Interviewer: The target is a Nif11 domain-containing protein from Bacillota: MDIKKSIEELVDKIKNDKELRDNFTKDPVATVEKLLGVDLPEEQINQIVDAIKAKISLDKISSFFQK

The starting binder is a nanobody: QVQLVESGGGLVQAGGSLRLSCAASGRGVSTYNMGWFRQAPGKEREIVGAIRSSDGLTYYADSVRGRVTISRDYAQNTVYLQMNSLKPEDTAVYYCAAFQYRRSPSTGRLVTDLYWGQGTQVTVSS

Predicted structure:
């Protein structure tokens, strides 16, 4: 399984879908588990959630950082 | 690729100052935008600030604005987080991050490449 590719796909989906953004805000673990469709250890799911949150935060400031 | 190692964490009294360092190996602070995140016990990891690789433009979160400064040392391939007027609320593990924006050749969408350090503990006592 390519976890890095999956994270990029999840970030893209959440960024571009209001309902997914709302669900991710309310329950990020449940949202990630549903979108992945696989049974992963809780620690790994939490790491994926943390990576998604960080990337979304950095995307919000991209207007300051892109030419 | 980049590997990041944070240092400089420790115990400091409220009102004090502390400088965190993040040494990069591989591609350096001139290639990647650099950022600092923190995570307090029982809380989610949050951005503290970032510095743009091309010109050094900085961004700071509202919770720390006016109290922190991010700077770089190109010769040592290191980014710093200077923290002043520290409060107990600043107690957290601080993480260095390197990141770049790019367009996916397959989808054309914005992608953020992101690399983490292992973190350094900062504890602010009253």
């Amino acid at each position: 399984m390519d976890i890095k590719k999956s994270i990029e796909e999840l970030v893209d989906k959440i960024k571009n879908d209001k309902e997914l953004r709302d669900n991710f805000t309310k329950d990020p673990v449940a949202t990630v588990e549903k979108l992945l469709g696989v049974d992963l250890p809780e620690e790994q799911i939490n790491q994926i959630v943390d990576a998604i949150k960080a990337k979304i935060s950095l995307d919000k400031i991209s207007s300051f950082f892109q030419k | 690729q980049v590997q990041l190692v944070e240092s400089g964490g420790g115990l400091v009294q409220a009102g004090g100052s502390l400088r965190l360092s993040c040494a990069a190996s591989g591609r350096g602070v001139s290639t990647y935008n650099m950022g600092w995140f923190r995570q307090a016990p029982g809380k989610e990891r949050e951005i503290v600030g970032a510095i743009r690789s091309s010109d050094g433009l900085t961004y700071y979160a509202d919770s720390v604005r006016g109290r922190v400064t991010i700077s770089r040392d190109y010769a040592q391939n290191t980014v710093y987080l200077q923290m002043n007027s520290l409060k107990p609320e600043d107690t957290a593990v601080y993480y260095c991050a390197a990141f770049q924006y790019r367009r996916s050749p397959s989808t054309g969408r914005l992608v953020t490449d992101l690399y983490w350090g292992q973190g350094t503990q900062v504890t602010v006592s009253s």

Numbering runs sequentially along each chain, with no antibody scheme. Where do they meet?

Designer: The structures and binding effects discussed here are all computed, and none is an experimental finding. The site is mostly helical, with a hydrophobic strip formed by target A54, L58, I61, F64 and F65. The binder covers it with its three CDR loops and some framework residues. At the edges, binder E44 and R109 form salt bridges with target K53 and D12, respectively.

Interviewer: What happens with Y101->K + L114->W?

Designer: Predicted affinity is lower, so the start remains the running best. Both positions lie in CDR3. Y101 lies against target L58, S62, F65 and Q66 and hydrogen bonds to the L58 backbone, while binder L114 touches target K55 and L58. The mutant has no reliable pose. Lysine may lack the needed flat surface, or tryptophan may crowd the helix.

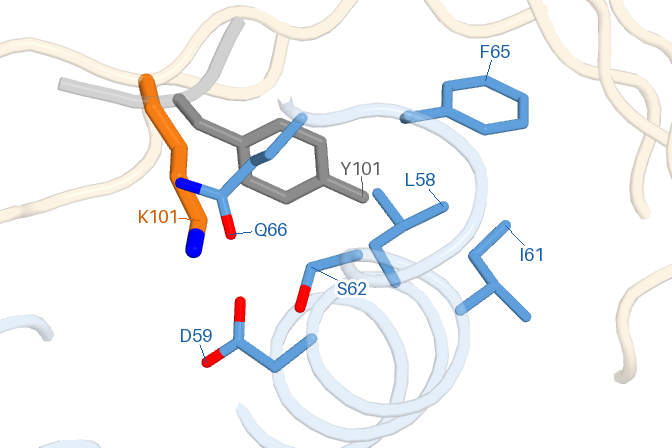
Y101->K on the earlier pose near target L58, S62 and F65, with the old side chain gray, the new one orange and target residues blue. Only one of the repeated predictions is pictured each time, with dashes for its possible hydrogen bonds; a bond that most other predictions lack is treated as absent in the text.

Interviewer: And L57->S + R109->N + T112->V?

Designer: This mutant is expected to enhance affinity and becomes the running best. In CDR2, S57 rests against target F64, which leucine only grazes, and binder R52 gains packing there too. In CDR3, N109 replaces the salt bridge to target D12 with a hydrogen bond. V112 gives up threonine's hydrogen bond to target D59, keeps its backbone bond to target K55, and packs against K55 as well as L58. Valine plausibly suits that nonpolar surface, but no edit can be credited alone.

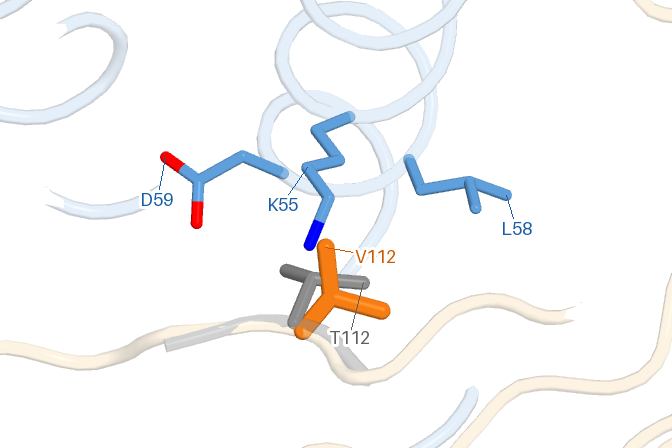
T112->V beside target K55, L58 and D59.

Interviewer: How does R52->Y + V111->H compare?

Designer: It is computed to be unfavorable and is dropped. H111 in CDR3 gains hydrogen bonds to target E8 and D12, but Y52 in CDR2 loses arginine's packing on target F64 and its bond to that backbone. Binder N33, A50 and F99 also lose target F65, though binder S57 and Y59 pick it up. The disturbance around the phenylalanines may outweigh the new bonds.

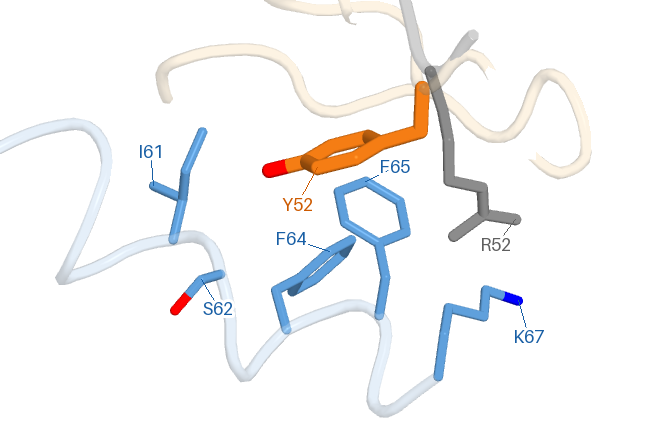
R52->Y near target F64 and F65.

Interviewer: What about R52->S + Y101->W + D113->P?

Designer: Predicted affinity is far lower, and no dependable pose emerges. Serine is probably too short to reach the target F64 backbone as R52 does. Proline removes a negative charge near target E8 but may distort CDR3. The effect of W101 cannot be separated from these.

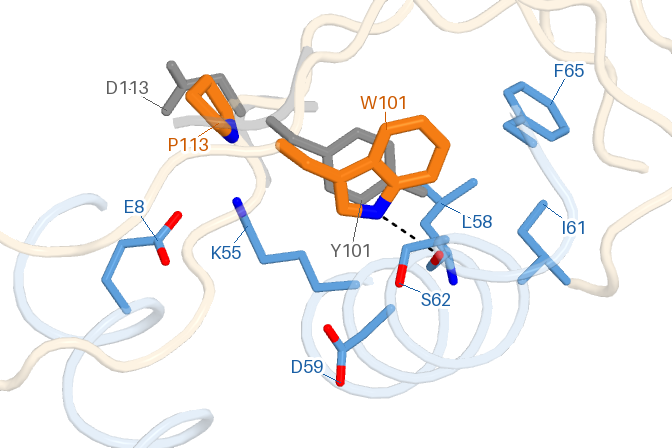
Y101->W + D113->P near target E8, L58 and F65.

Interviewer: What does V111->H + L114->I do?

Designer: It is predicted to improve binding, and both edits carry forward. Where valine only brushes target E8, H111 lies against it and hydrogen bonds to target D12, so a polar ring seems suited to this acidic patch. I114 keeps leucine's contacts with target A54, K55 and L58 using a different branching. Histidine's presence here suggests that R52->Y is the liability in its earlier pairing.

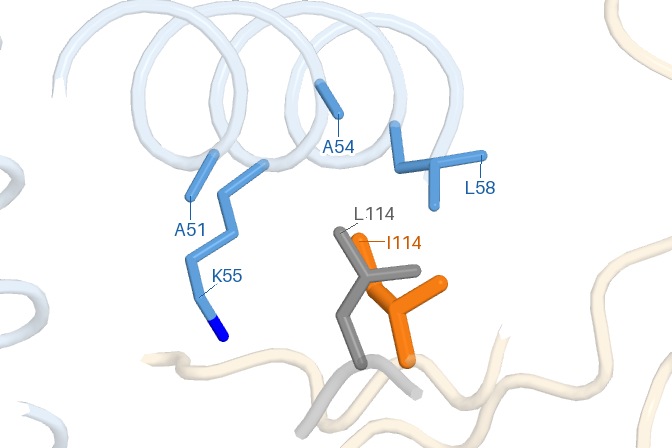
L114->I beside target A54, K55 and L58.

Interviewer: And I51->N + S54->Y + Y101->W?

Designer: The predicted effect is positive, making this the running best. W101 covers target L58, S62, F65 and Q66, and hydrogen bonds to target D59 in place of the L58 backbone. An indole offers both a broad face and a donor, which may suit this mixed surface. In CDR2, Y54 leans on target K67, which serine scarcely reaches, while N51 makes no lasting contact. Binder H111 gains packing on target D12, and binder S57 loses its packing on target F64. The gain belongs to the edits jointly.

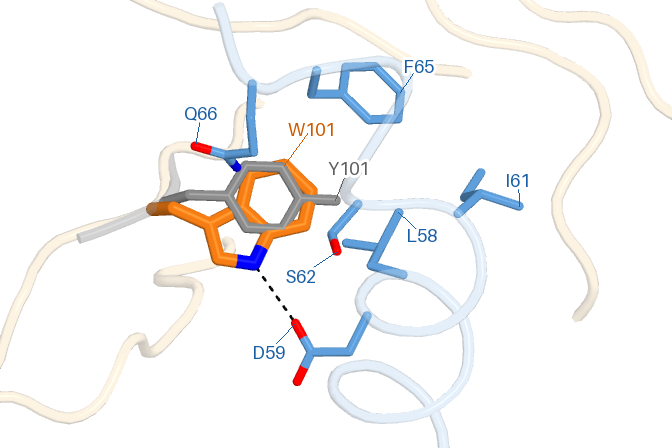
Y101->W among target L58, D59, S62, F65 and Q66.

Interviewer: How does Y54->F + Y59->K + V112->M fare?

Designer: It is expected to reduce affinity sharply, so the running best stands. Y59 in CDR2 covers target I61 and F64, and lysine would bring a charge to that hydrophobic patch. Methionine may be too long for valine's place against target K55 and L58. Without a trustworthy pose, both explanations are inferences.

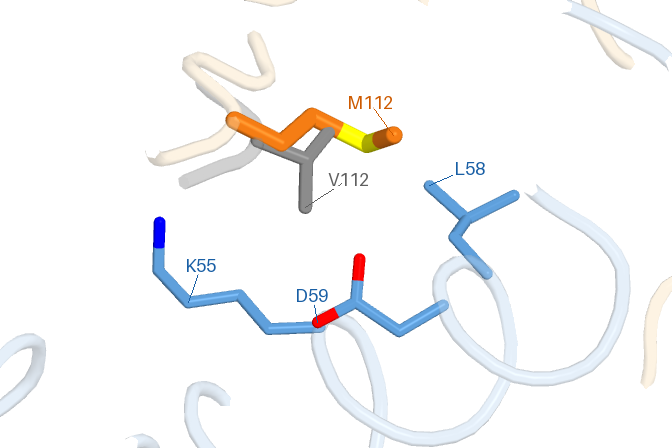
V112->M on the earlier pose, beside target K55, L58 and D59.

Interviewer: What about Y54->F + L110->V + V112->Y?

Designer: This is computed to be strongly unfavorable, with the binder's placement uncertain. F54 removes the hydroxyl from the ring against target K67, and L110 in CDR3 only skims target K15 and Q66. The largest change in size is at binder position 112, so crowding by tyrosine is a reasonable suspicion.

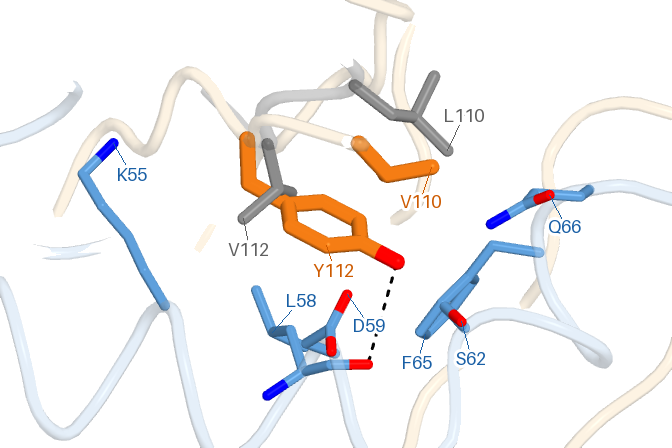
V112->Y + L110->V near target K55, L58 and Q66.

Interviewer: And N33->G + Y54->Q + S57->K?

Designer: Predicted affinity is much lower. Glycine in CDR1 loses N33's contact with target F65, and Q54 does not hold target K67 as tyrosine does. Binder K57 gains packing on target F64, as does framework W116 on target A54, but these apparently fail to compensate. Glycine may also loosen its loop.

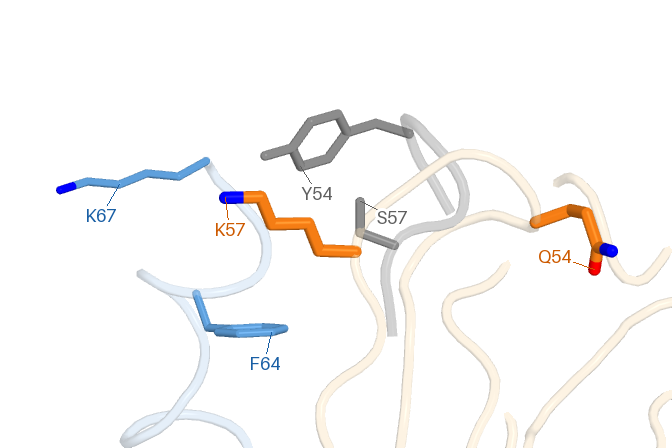
Y54->Q + S57->K near target F64 and K67.

Interviewer: What comes of W101->S + R102->W?

Designer: The predicted effect is strongly negative, and the pose is unresolved. Serine removes the large ring spanning target L58 to Q66. Next door in CDR3, R102 forms a salt bridge with target E8, despite sitting near the like charge of target K4, and tryptophan cannot replace that pairing. Either loss could matter.

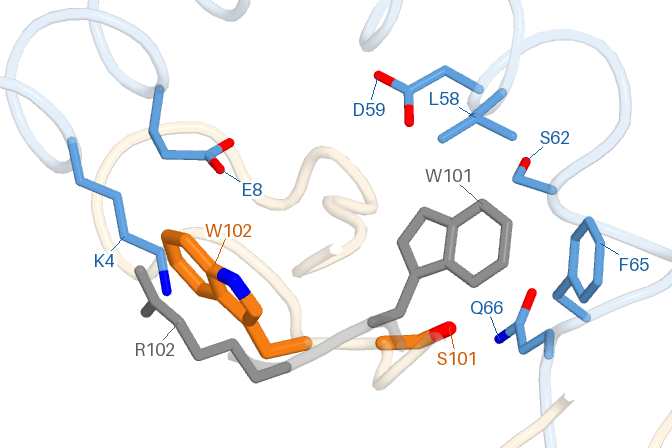
W101->S + R102->W near target K4, E8, L58 and F65.

Interviewer: How about Y59->K + R102->N + L110->N?

Designer: It is predicted to impair binding severely. No pose is reliable enough to show new contacts, but the mutant removes both the ring over target I61 and F64 and the charge paired with target E8. Those seem likelier causes than the change at binder L110, which has little contact to lose.

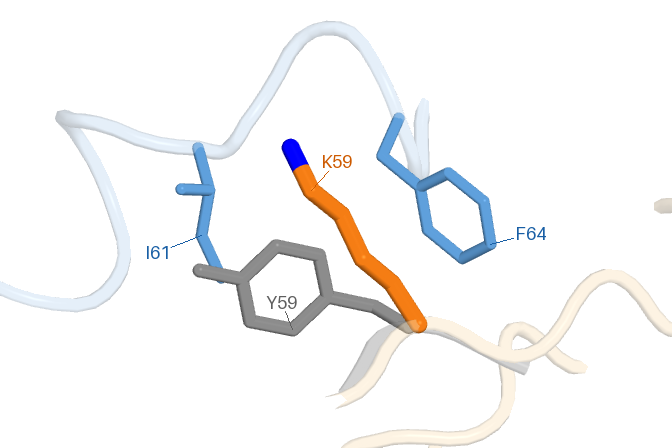
Y59->K on the earlier pose, beside target I61 and F64.

Interviewer: And R102->N + D113->M + I114->V?

Designer: Affinity is expected to fall steeply, with no settled pose. Binder R102 and D113 pair with target E8 and K4, respectively. Each also has a like charge nearby, but neutral replacements remove the attractions along with the repulsions. Valine also shortens the side chain against target A54, K55 and L58, possibly leaving a gap.

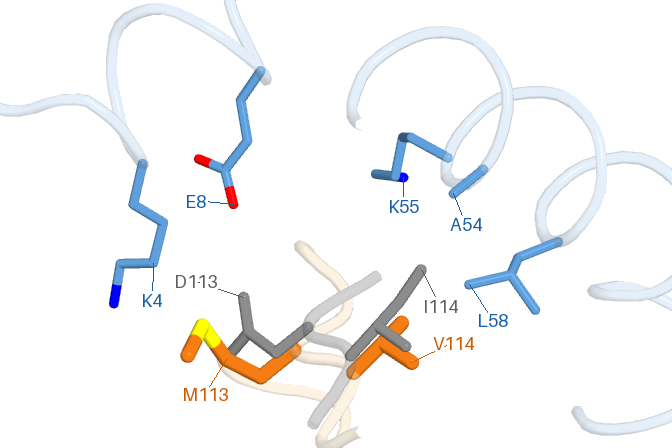
I114->V + D113->M near target K4, E8, K55 and L58.

Interviewer: What does Y59->V + F99->V give?

Designer: A much lower predicted affinity, and no clear placement. Binder Y59 covers target I61 and F64, while F99 in CDR3 spans target L58 and F65. Valine is hydrophobic too, so the result suggests that at least one of these positions needs the reach or shape of a ring.

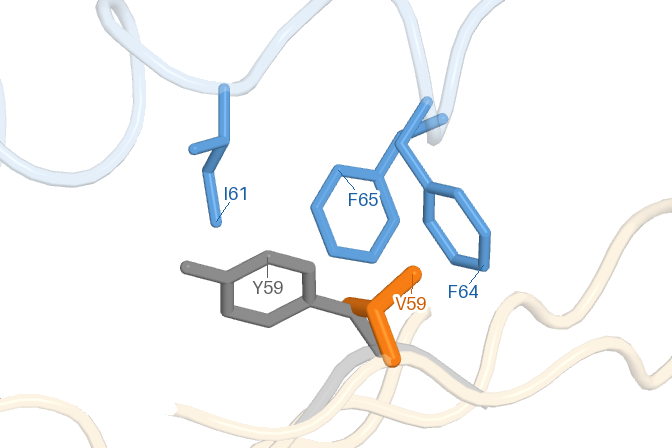
Y59->V on the earlier pose, near target I61, F64 and F65.

Interviewer: What about N33->W + Y54->F + H111->F?

Designer: The combination is computed to be highly unfavorable, and its pose is uncertain. F111 retains a ring but cannot make histidine's hydrogen bond to target D12. W33 may overfill asparagine's space beside target F65. Y54->F again comes with other edits, so the value of that hydroxyl is unknown.

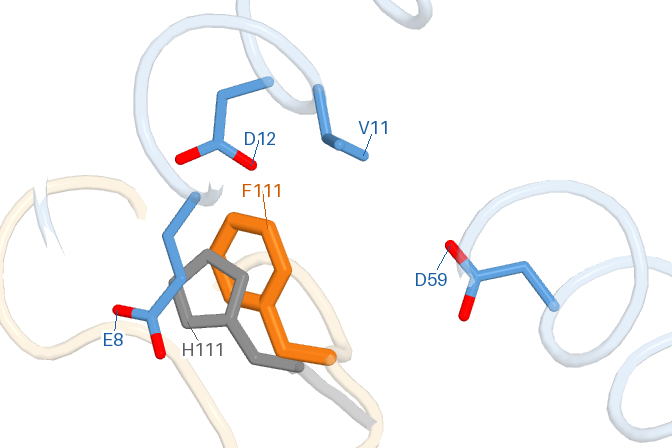
H111->F near target E8, V11 and D12.

Interviewer: And R52->I + S57->A + R102->S?

Designer: This mutant is expected to reduce affinity greatly and cannot be placed with confidence. Isoleucine's side chain cannot reproduce R52's hydrogen bond to the target F64 backbone, and S102 cannot form a salt bridge with target E8. Binder S57 only grazes target F64 in the running best, so the arginines are the likelier losses.

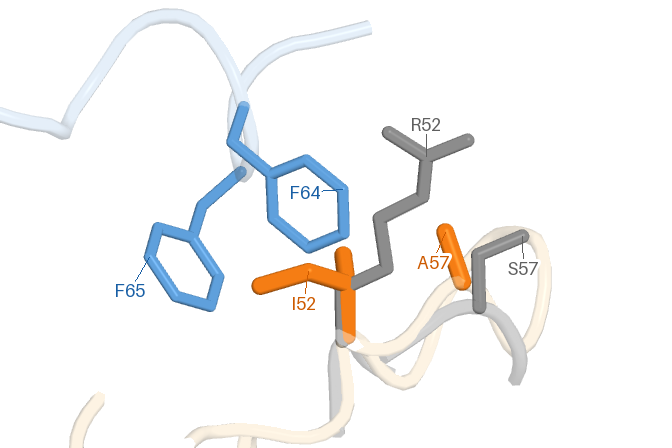
R52->I + S57->A on the earlier pose, beside target F64 and F65.

Interviewer: How does N33->Y + D113->E turn out?

Designer: Its predicted effect is heavily negative. Locally, little is lost: Y33 still touches target F65, and E113 keeps the salt bridge to target K4 and adds packing there. However, the binder shifts, so R52 loses its bond and packing with target F64, and binder Y54 leaves target K67. Accommodating larger side chains may pull CDR2 out of position.

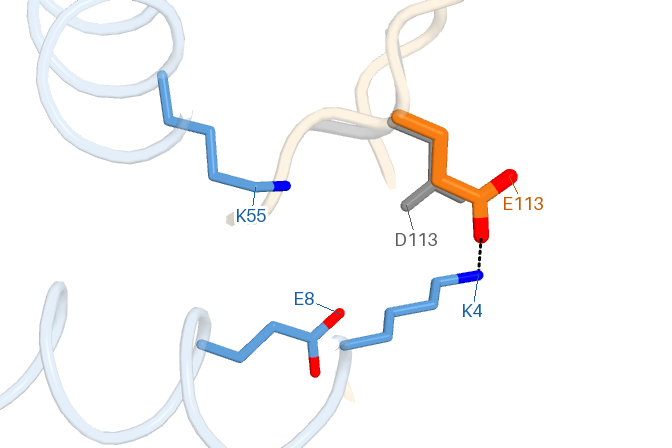
D113->E near target K4, E8 and K55.

Interviewer: What about S106->D + V112->I + I114->L?

Designer: Predicted affinity is far lower. Position 106 in CDR3 has no stable target contact either way, and I112 keeps valine's contacts. L114 retains target K55 but loses A54 and L58. Framework F37 and W116 pick up target A54, while binder H111 loses packing on target D12. These modest changes do not fully explain so large a drop.

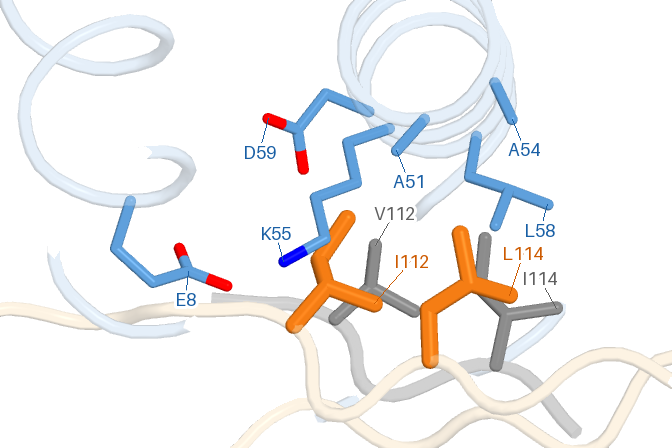
V112->I + I114->L beside target A54, K55 and L58.

Interviewer: And R52->G + Y54->W + F99->W?

Designer: It is predicted to impair binding substantially, leaving no credible pose. Glycine removes the side chain that holds target F64 and F65. The tryptophans enlarge rings already seated against target K67 and against target L58 and F65, and may not fit there.

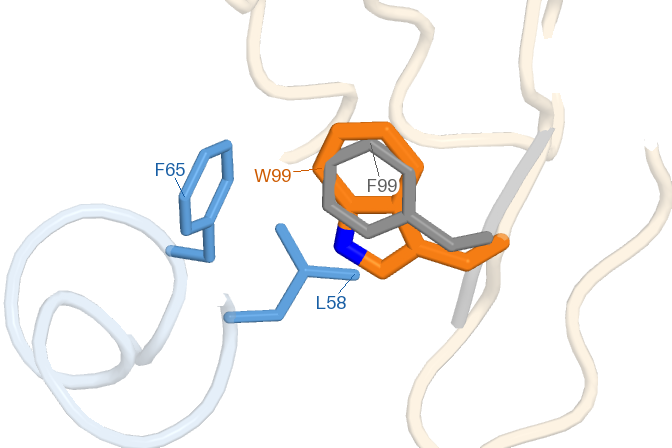
F99->W on the earlier pose, beside target L58 and F65.

Interviewer: What happens with R52->F + F99->I + D113->V?

Designer: It is computed to be very unfavorable. The binder adopts a different pose: F52 meets target A54 and L58 instead of F64 and F65, and binder I99 meets target I61 instead of L58 and F65. V113 has no lasting contact, where aspartate pairs with target K4. The polar interactions may help fix the binder's position along the hydrophobic strip.

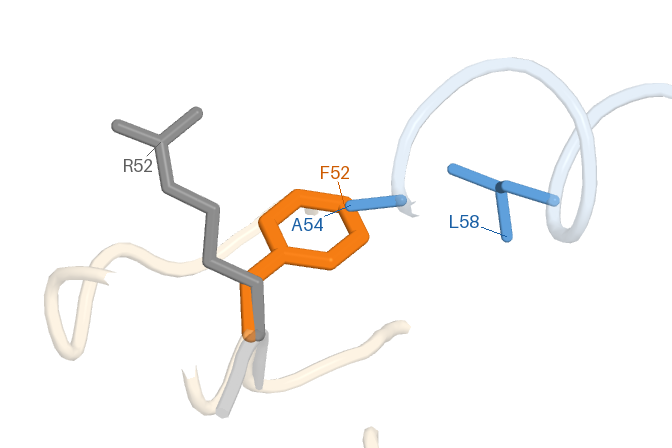
R52->F near target A54 and L58, with the old binder overlaid on the new pose.

Interviewer: Which design is best overall?

Designer: The one carrying I51->N + S54->Y + L57->S + Y101->W + R109->N + V111->H + T112->V + L114->I. Its predicted affinity is far higher than the start's, and its interface is modelled with confidence. Its sequence is: QVQLVESGGGLVQAGGSLRLSCAASGRGVSTYNMGWFRQAPGKEREIVGANRSYDGSTYYADSVRGRVTISRDYAQNTVYLQMNSLKPEDTAVYYCAAFQWRRSPSTGNLHVDIYWGQGTQVTVSS

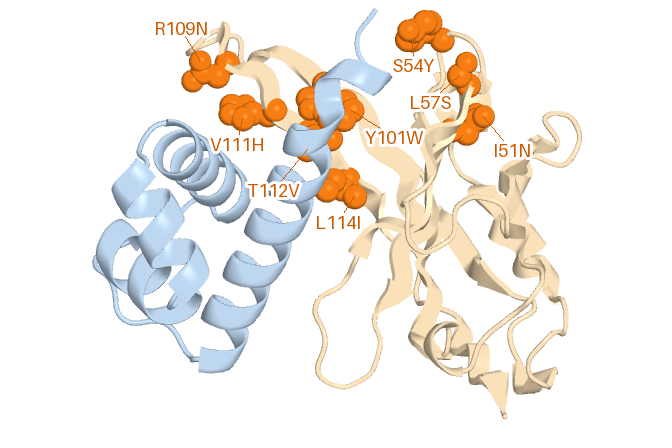
The final complex, with the target pale blue, the binder pale orange and side chains that differ from the start as orange spheres.

Interviewer: What does this target want from a binder?

Designer: The predictions favor close coverage of the hydrophobic strip, especially target L58 and F65. Binder F99 and W101 span both with aromatic rings, and binder Y59 covers target I61 and F64. Compact, branched V112 and I114 sit against target K55 and L58, while small N33 and A50 adjoin target F65.

Around that core, the predictions favor specific partners: binder R52 for the target F64 backbone, binder Y54 for target K67, and hydrogen bonding N109 and H111 for target D12. Binder E44, R102 and D113 supply opposite charges for target K53, E8 and K4, respectively.

They disfavor mutants that replace binder R52, R102 or D113, remove the rings at 59, 99 or 101, or enlarge 33 or 112. Since the edits come in groups, these preferences are inferred from combinations. Even seemingly conservative substitutions can carry a large predicted cost, and a new contact deserves to be weighed against what is lost elsewhere in the interface.